The target is a hemerythrin-like metal-binding domain protein from Noviherbaspirillum.

Target sequence: MCITLTPDSTTLGIAFMDDAHDALHRKLDQFSALSDDAFASAFEELIENVRAHFAEEEQAMQAIDFAGTSCHRGQHVQALSALHHALQRIREGAIAEGREVIGLFSQWLNFHIGSMDAMLALVMRDVQAEKASCVAA

Starting binder sequence: MEDEEEEREEEEEEEEAQEEFIEALMEALKNLSPEEVRRVLISYIKFLLYFNKDNKHTKKLIERLAKILIKALKQ

Predicted complex (target, then binder):
């Protein structure tokens, strides 16, 4: 398990997770060039993308009866709550606060991927390998 | 009485979830340099502080992370 401290994403070996993480990182990188007028709409799109991805992870956790579901979902709730609060502040005119939150969330996301998502991916790969072994026999 | 028992059960569940998180955190951090550990913890704490004013469990998590950060700074 590896936490990446650069913009490079951690590759987990689970396609839907790796694809979503890459898309999120690309969207986050775009924010520095956005005008204030475009910021709120882009931030709302980010929240929807984050929510959709978290829902996919939660569905995957349910499918394998993942032991760490409670902790993992709790982090998802915390992150979405922070993002929704920031969107409210952005719509009230606090764009600079929104830009700060993008930076904080980007770093939070890298940590989440390298810790919680990596643990989920490890278990998913083990389940997949176990099924492949049974089929080959 | 029953309100107190339900609240106590919620606190125990949240503390168990935080313990699981702390264990995962320590595993994730073990191969990082001290500078990387400090950066990750500081960024994570800053993000939680952004949303901390109305959530007692978040405040407890921040306290635990801060203790880990302080220990890392001394070593």
């Amino acid at each position: 398990m590896c936490i990446t401290l650069t913009p490079d994403s951690t590759t987990l070996g689970i396609a839907f997770m790796d694809d979503a993480h890459d898309a999120l990182h690309r969207k986050l990188d775009q924010f520095s060039a956005l005008s204030d007028d475009a910021f709120a709409s882009a931030f709302e799109e980010l929240i929807e993308n984050v929510r959709a991805h978290f829902a996919e992870e939660e569905q995957a956790m349910q499918a394998i009866d993942f032991a760490g579901t409670s902790c993992h979902r709790g982090q998802h709730v915390q992150a979405l709550s922070a993002l929704h609060h920031a969107l409210q502040r952005i719509r009230e005119g606090a764009i600079a606060e929104g830009r700060e939150v993008i930076g904080l969330f980007s770093q939070w996301l890298n940590f989440h991927i390298g810790s919680m998502d990596a643990m989920l991916a490890l278990v998913m790969r083990d389940v997949q390998a176990e099924k492949a072994s049974c089929v080959a026999a | 009485m029953e309100d107190e028992e339900e609240e106590r059960e919620e606190e125990e569940e949240e503390e168990e979830a935080q313990e699981e998180f702390i264990e995962a955190l320590m595993e994730a951090l073990k191969n990082l340099s001290p500078e990387e550990v400090r950066r990750v913890l500081i960024s994570y704490i800053k993000f939680l502080l952004y949303f901390n004013k109305d959530n007692k469990h978040t405040k407890k998590l921040i306290e635990r992370l801060a203790k880990i950060l302080i220990k890392a700074l001394k070593q």

All structures and binding outcomes described here are computational predictions, and none comes from an experiment.

The first candidate changes the binder's phenylalanine 47 to leucine and tyrosine 50 to lysine, and it ranks worse than the starting design. Helix 2 gives up two aromatic rings and gains a positive charge. Neither design can be placed on the target with confidence, so no contact explains the difference. The starting design remains the current lead.

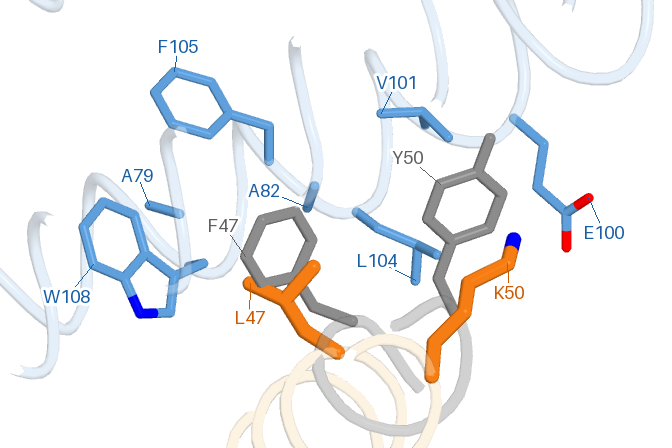
Phenylalanine 47 to leucine and tyrosine 50 to lysine, with old side chains in gray, new ones in orange, and target residues including Ala82, Leu104 and Trp108 in blue. Throughout, dashed lines are the polar contacts of just the one model drawn; only those that persist from model to model count as bonds in the text.

Changing tyrosine 44 to isoleucine and lysine 46 to tryptophan is predicted to impair binding. On helix 2, a branched aliphatic group replaces a phenol and a bulky ring replaces a flexible, charged side chain. The binding geometry stays uncertain, and both changes are dropped.

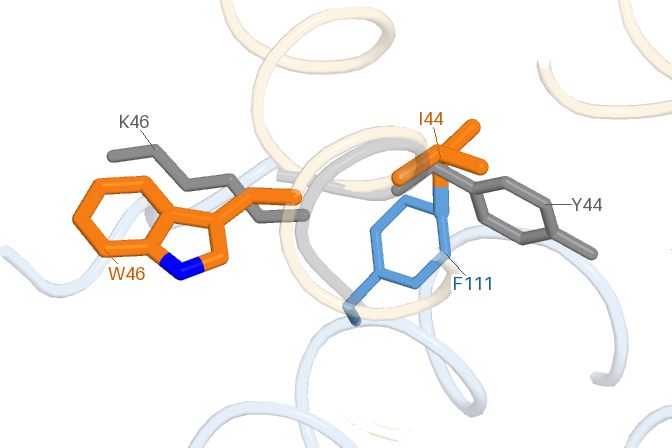
Tyrosine 44 to isoleucine and lysine 46 to tryptophan with target Phe111, the old binder overlaid on the new pose.

Tyrosine 50 to phenylalanine, paired with leucine 61 to alanine, is computed to be unfavorable. The first removes a hydroxyl from helix 2, and the second shortens a hydrophobic side chain on helix 3. Such trimming could loosen the binder's own packing, but without a reliable complex the cause is unknown.

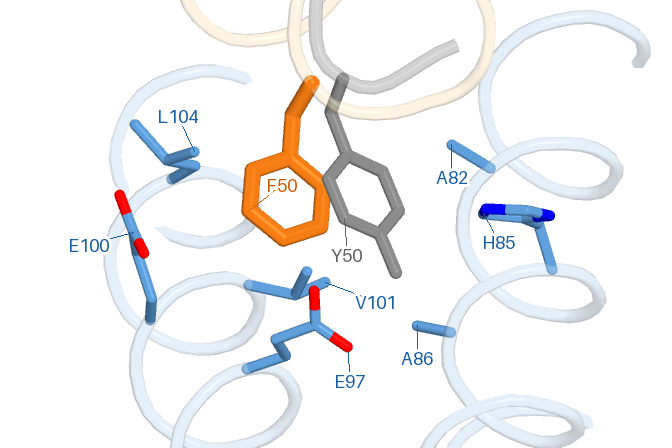
Tyrosine 50 to phenylalanine, with target residues including Ala82, His85, Glu97 and Val101.

A candidate with glutamate 36 to aspartate and leucine 61 to tyrosine ranks worse than the current lead. The helix 2 change keeps the negative charge on a shorter side chain, while helix 3 receives a larger, more polar residue. There are no dependable contacts to compare.

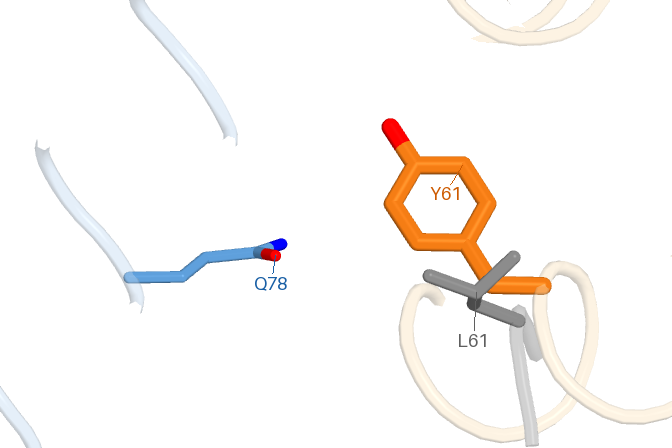
Leucine 61 to tyrosine, shown with target Gln78.

Phenylalanine 21 to leucine with alanine 28 to valine leaves the ranking about the same. Both helix 1 positions stay hydrophobic, one shrinking and the other growing. The binder still has no well-defined place on the target, and the pair is not kept.

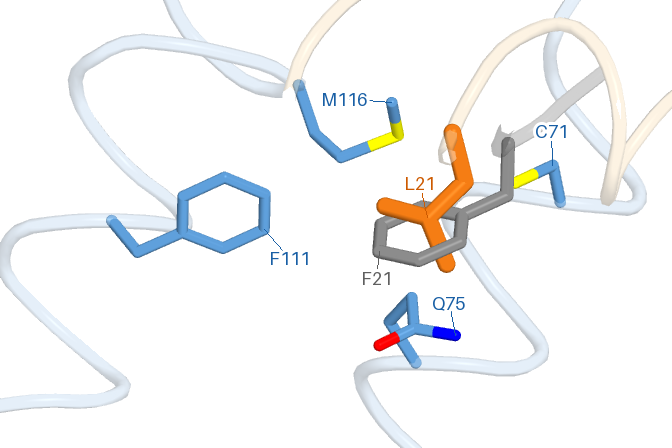
Phenylalanine 21 to leucine, with target Cys71, Gln75, Phe111 and Met116.

Changing glutamate 20 to glutamine and alanine 28 to glycine is computed to be roughly neutral. Helix 1 loses a charge and a methyl group. Glycine usually destabilizes a helix, though no net penalty shows here. The placement remains unresolved and the current lead stands.

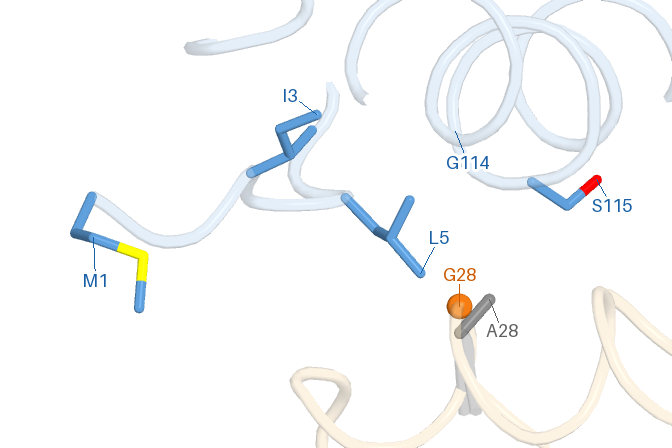
Alanine 28 to glycine, with target residues including Ile3, Leu5 and Ser115.

Tyrosine 50 to lysine, combined with lysine 71 to glutamate, is predicted to impair binding. These add a positive charge to helix 2 and reverse one on helix 3. Both candidates carrying binder Lys50 rank worse, which hints that lysine suits the position poorly, but each has a second change and neither yields trustworthy contacts.

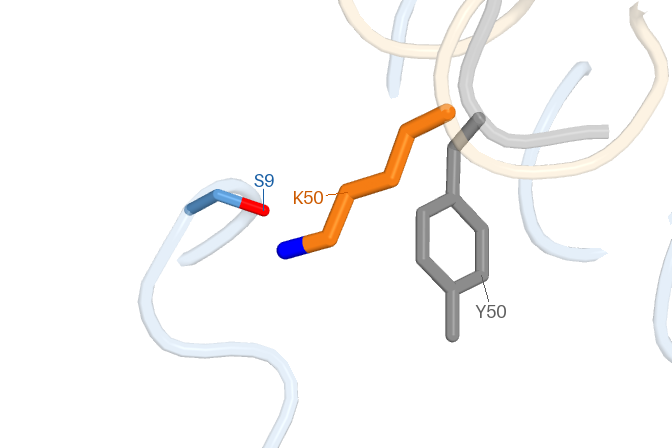
Tyrosine 50 to lysine with target Ser9, the old binder superimposed on the new pose.

With lysine 46 to valine and phenylalanine 47 to methionine, the binder ranks worse. Valine has a lower helix propensity than lysine, and methionine is more flexible than the ring it replaces. Either could matter at these neighboring helix 2 positions, but the modelled complex is too uncertain to tell.

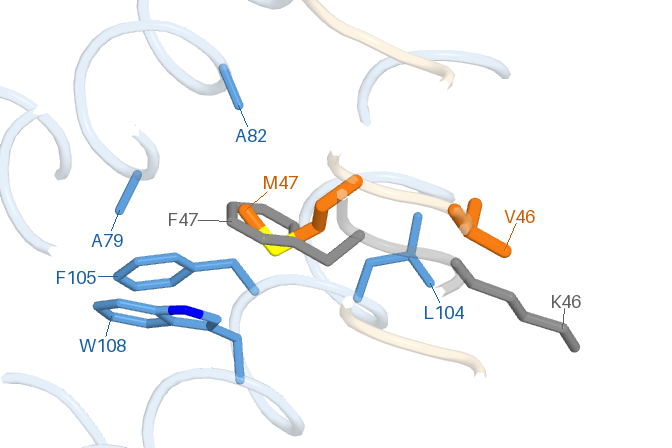
Lysine 46 to valine and phenylalanine 47 to methionine, with target residues including Ala82, Leu104 and Trp108.

The combination of phenylalanine 47 to tyrosine and phenylalanine 51 to valine is computed to be unfavorable. It adds a hydroxyl on helix 2 and removes a ring from the following loop. Burying a hydroxyl without a partner is generally costly, although no reliable pose shows whether that happens here.

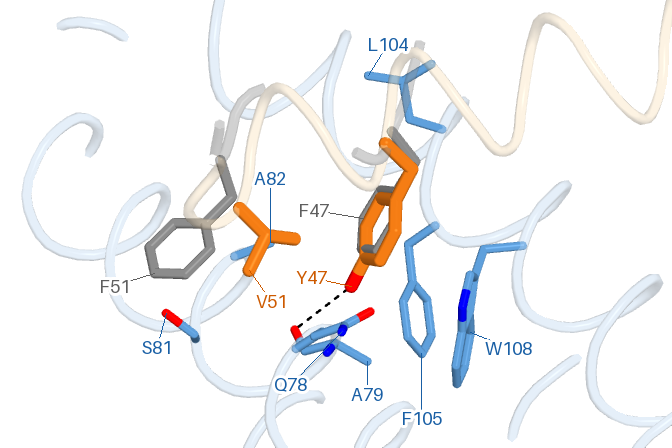
Phenylalanine 47 to tyrosine and phenylalanine 51 to valine, with target residues including Gln78, Ala82 and Trp108.

Valine 40 to phenylalanine with lysine 46 to tyrosine ranks worse. The extra aromatic bulk on helix 2 does not settle the binder into a definite position, so contacts offer no explanation. The starting design is still the current lead.

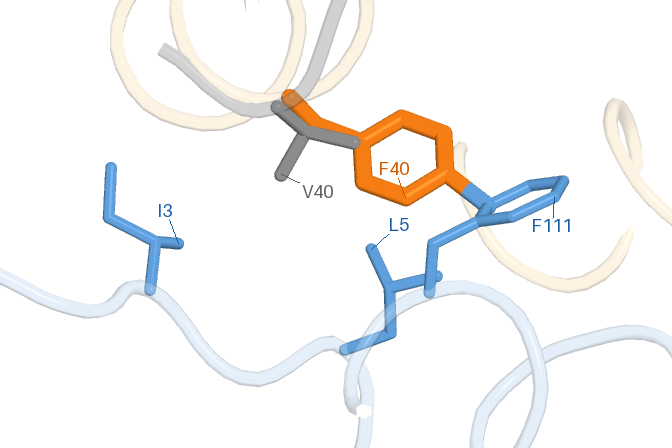
Valine 40 to phenylalanine, with target Ile3, Leu5 and Phe111.

Changing alanine 24 to isoleucine and tyrosine 44 to histidine is predicted to improve binding. The binder now takes a confident position, with its Ile24 on helix 1 resting against target Met119 and its His44 on helix 2 against target Trp108 and Phe111. Isoleucine plausibly reaches a hydrophobic surface that alanine cannot, while the compact histidine ring may fit beside the target's aromatics more easily than tyrosine. Their contributions cannot be separated, and both pass into the current lead.

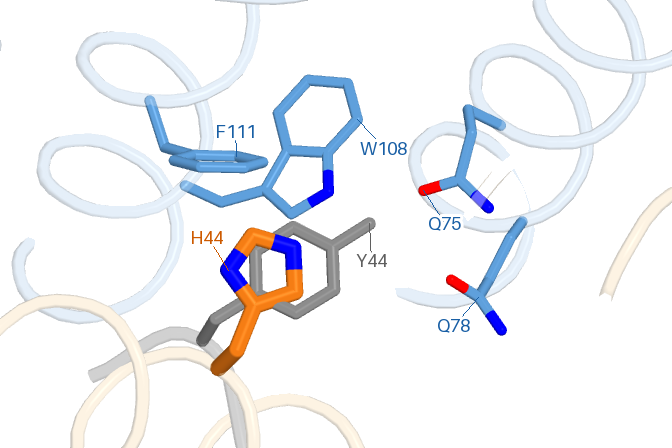
Tyrosine 44 to histidine, with target Gln75, Gln78, Trp108 and Phe111.

Isoleucine 24 to phenylalanine, together with arginine 39 to lysine, is computed to be unfavorable. In the current lead, Ile24 touches target Met119, while Arg39 on helix 2 has no consistent partner on the target. After the changes, the whole placement becomes uncertain again. A rigid ring may be too large for position 24, though the arginine replacement could also contribute. The current lead keeps Ile24 and Arg39.

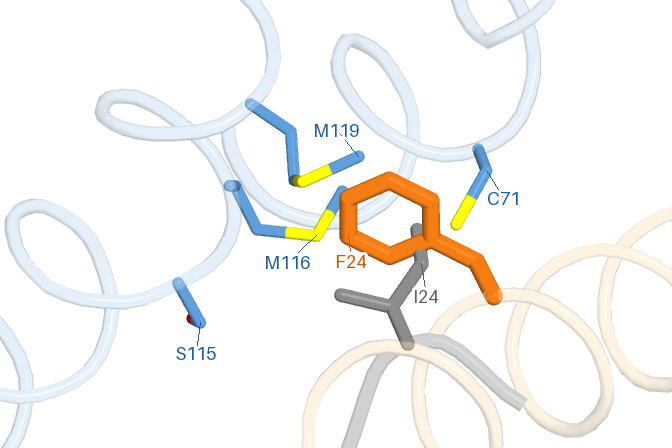
Isoleucine 24 to phenylalanine, with target Cys71, Ser115, Met116 and Met119.

A candidate carrying glutamine 18 to asparagine and phenylalanine 47 to leucine ranks far better. On helix 1, Gln18 has no persistent target contact, and Asn18 only grazes target Gln78. On helix 2, Phe47 lies against target Ala79, Ala82, Leu104, Phe105 and Trp108, of which Leu47 retains Ala82, Leu104 and Trp108. Binder Phe21 also loses contact with target Phe111.

Since the ranking rises as contacts are shed, leucine may simply fit this hydrophobic patch with less strain, although it is not tested alone. The same leucine ranks worse alongside Lys50 in the starting design, so its value may depend on the surrounding sequence, or the lysine may mask it. Asn18 and Leu47 both join the current lead.

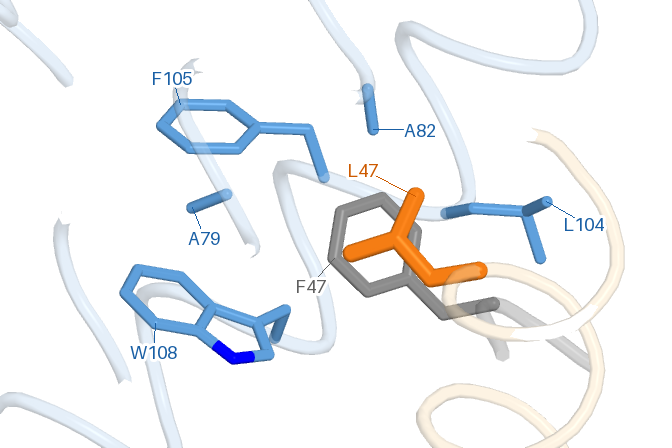
Phenylalanine 47 to leucine, with target Ala79, Ala82, Leu104, Phe105 and Trp108.

Asparagine 31 to methionine with lysine 46 to tyrosine is predicted to impair binding. Met31 on helix 1 reaches target Leu5, where asparagine has no lasting contact, and binder Tyr46 meets target Leu104 just as lysine does. Elsewhere, binder Ser43 shifts from target Gln107 to Leu104, binder His44 gains a hydrogen bond to target Trp108, and binder Phe51 loses target Ala82. Every candidate that replaces Lys46 ranks worse, suggesting that its charge is useful, though each carries another change. Neither change is retained.

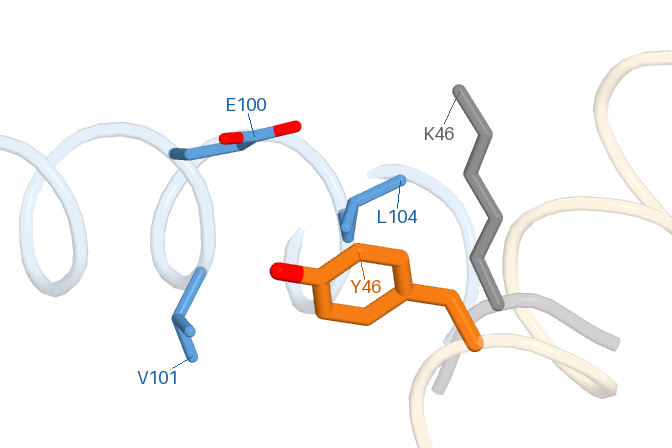
Lysine 46 to tyrosine, with target Glu100, Val101 and Leu104.

Changing glutamate 20 to phenylalanine and phenylalanine 21 to tyrosine is computed to be strongly unfavorable. On helix 1, position 20 keeps its contact with target Cys71 and adds Gly68. Position 21 stays against target Gln75 but trades Met116 for Cys71 and Phe111. Binder Ser43 gains a hydrogen bond to target Gln107, while binder Arg39 and Phe51 lose their contacts with target Gln107 and Ser81, respectively. The new hydroxyl may draw the ring away from the nonpolar methionine, or the ring at position 20 may crowd its surroundings. The current lead is unchanged.

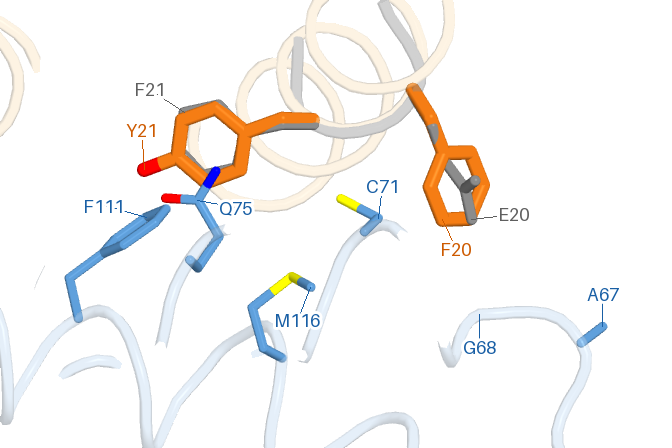
Glutamate 20 to phenylalanine and phenylalanine 21 to tyrosine, with target residues including Gly68, Cys71, Gln75 and Met116.

Tyrosine 50 to leucine with phenylalanine 51 to leucine is computed to be favorable. At the end of helix 2, Tyr50 spans target Ala82, His85, Ala86, Glu97 and Val101 and forms a hydrogen bond to Glu97, whereas Leu50 touches only Ala82. In the adjoining loop, Leu51 preserves the phenylalanine's contacts with target Gln78, Ser81 and Ala82.

The rest of the interface adjusts as well. Binder Asn18 and His44 gain hydrogen bonds to target Gln78 and Trp108, respectively, and binder Ser43 moves from target Gln107 to Leu104. The smaller side chains may let the helices seat more comfortably. However, the His44 and Ser43 adjustments also occur in the worse-ranked candidate with Met31 and Tyr46, so they do not guarantee a gain. Both leucines enter the current lead.

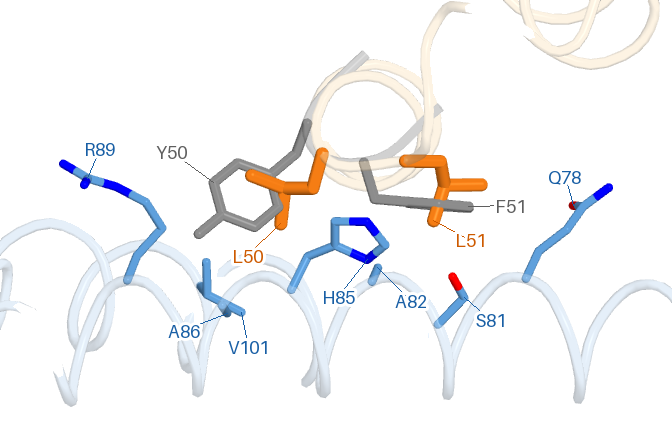
Tyrosine 50 to leucine and phenylalanine 51 to leucine, with target residues including Gln78, Ser81, Ala82 and His85.

With glutamate 4 to proline and glutamate 16 to lysine, predicted binding is essentially unchanged. Neither helix 1 position engages the target consistently, before or after. That probably explains why a charge reversal is tolerated, and proline tends to disrupt little near the start of a helix. The changes are not carried forward.

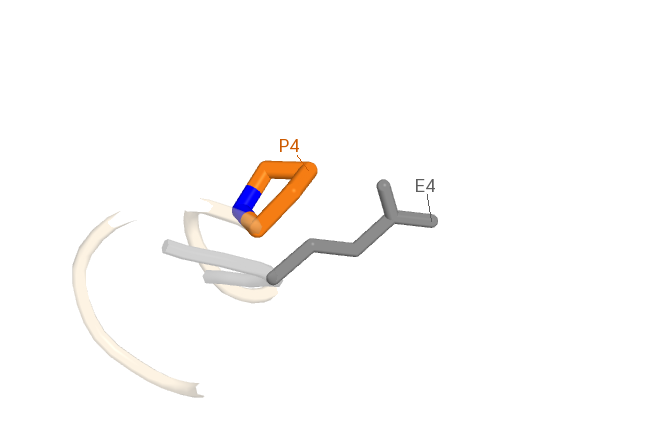
Glutamate 4 to proline, with no target residue near enough to be drawn.

A candidate with alanine 17 to tryptophan and phenylalanine 21 to threonine ranks far worse. On helix 1 of the current lead, Ala17 lightly brushes target Ser70 and Cys71, and Phe21 rests on target Gln75 and Met116. With the changes, the binder can no longer be placed reliably. Tryptophan may lack room where even alanine reaches the target, and a small polar threonine probably cannot replace the ring's packing. Both changes are discarded.

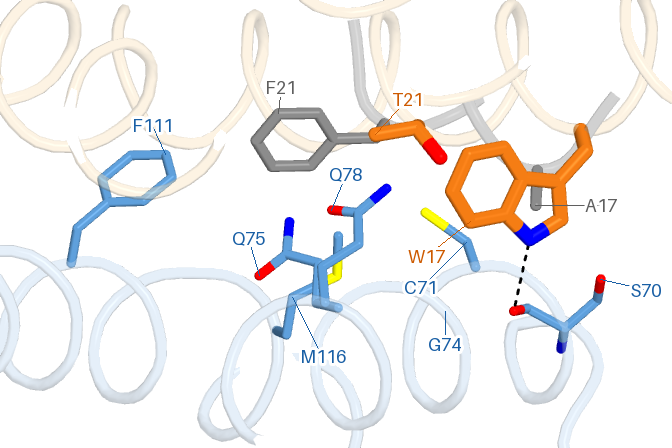
Alanine 17 to tryptophan and phenylalanine 21 to threonine, with target residues including Ser70, Cys71, Gln75 and Met116.

Leucine 32 to methionine with glutamate 36 to aspartate ranks about level with the current lead. In the loop after helix 1, Met32 just reaches target Phe111, whereas Leu32 has no regular target contact. Position 36 on helix 2 stays disengaged with either acid. Binder Phe21 regains contact with target Phe111, but these additions bring no clear predicted benefit, and the changes are not kept.

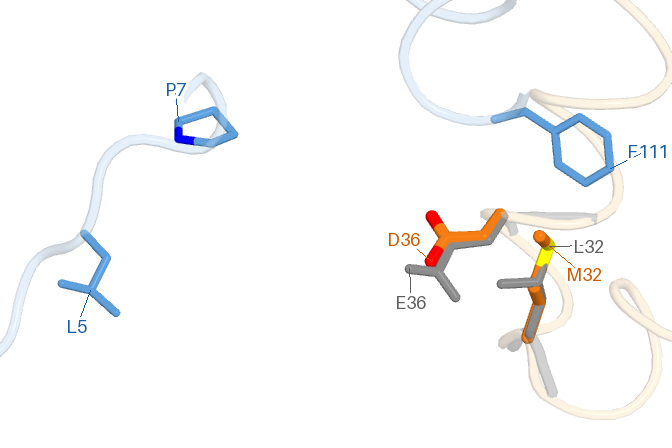
Leucine 32 to methionine and glutamate 36 to aspartate, with target Leu5, Pro7 and Phe111.

The best design overall combines glutamine 18 to asparagine, alanine 24 to isoleucine, tyrosine 44 to histidine, phenylalanine 47 to leucine, tyrosine 50 to leucine and phenylalanine 51 to leucine. It ranks far better than the starting design, and its interface is predicted with confidence.

Final binder sequence: MEDEEEEREEEEEEEEANEEFIEILMEALKNLSPEEVRRVLISHIKLLLLLNKDNKHTKKLIERLAKILIKALKQ

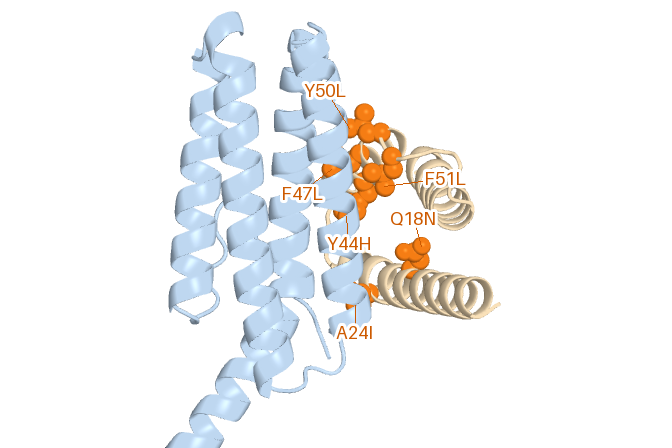
The whole final complex, with the target in pale blue, the binder in pale orange and the side chains that differ from the start as orange spheres.

For this target, the predictions favor a mostly hydrophobic face built from two helices and a loop. On helix 2, binder Leu47 covers target Ala82, Leu104 and Trp108. Binder Leu48, Leu50 and the loop's Leu51 together extend the surface over target Gln78, Ser81 and Ala82. In the improved interface, leucine is preferred to the original aromatics at positions 47, 50 and 51. On helix 1, the favored pattern is a nonpolar ring at 21 against target Gln75 and Met116, and a medium aliphatic side chain at 24 against target Met116 and Met119. Binder Leu25, Ala28 and Val40 gather around target Phe111.

A few polar groups complete the modelled interface. Binder His44 offers a compact ring to target Trp108 and Phe111 and forms a hydrogen bond to the tryptophan. Binder Asn18 makes a hydrogen bond to target Gln78, and binder Lys46 lies along target Leu104 while forming a salt bridge with target Glu100. Binder Glu20 and Ser43 rest against target Cys71 and Leu104, respectively.

The predictions argue against large aromatics at binder positions 17, 20 and 24, hydroxyl-bearing residues at 21, lysine at 50 and loss of the lysine at 46. Because the changes all come in pairs, each of these preferences is an inference. Overall, the predictions favor moderately sized side chains that fit the surface, even where a larger one would touch more of the target.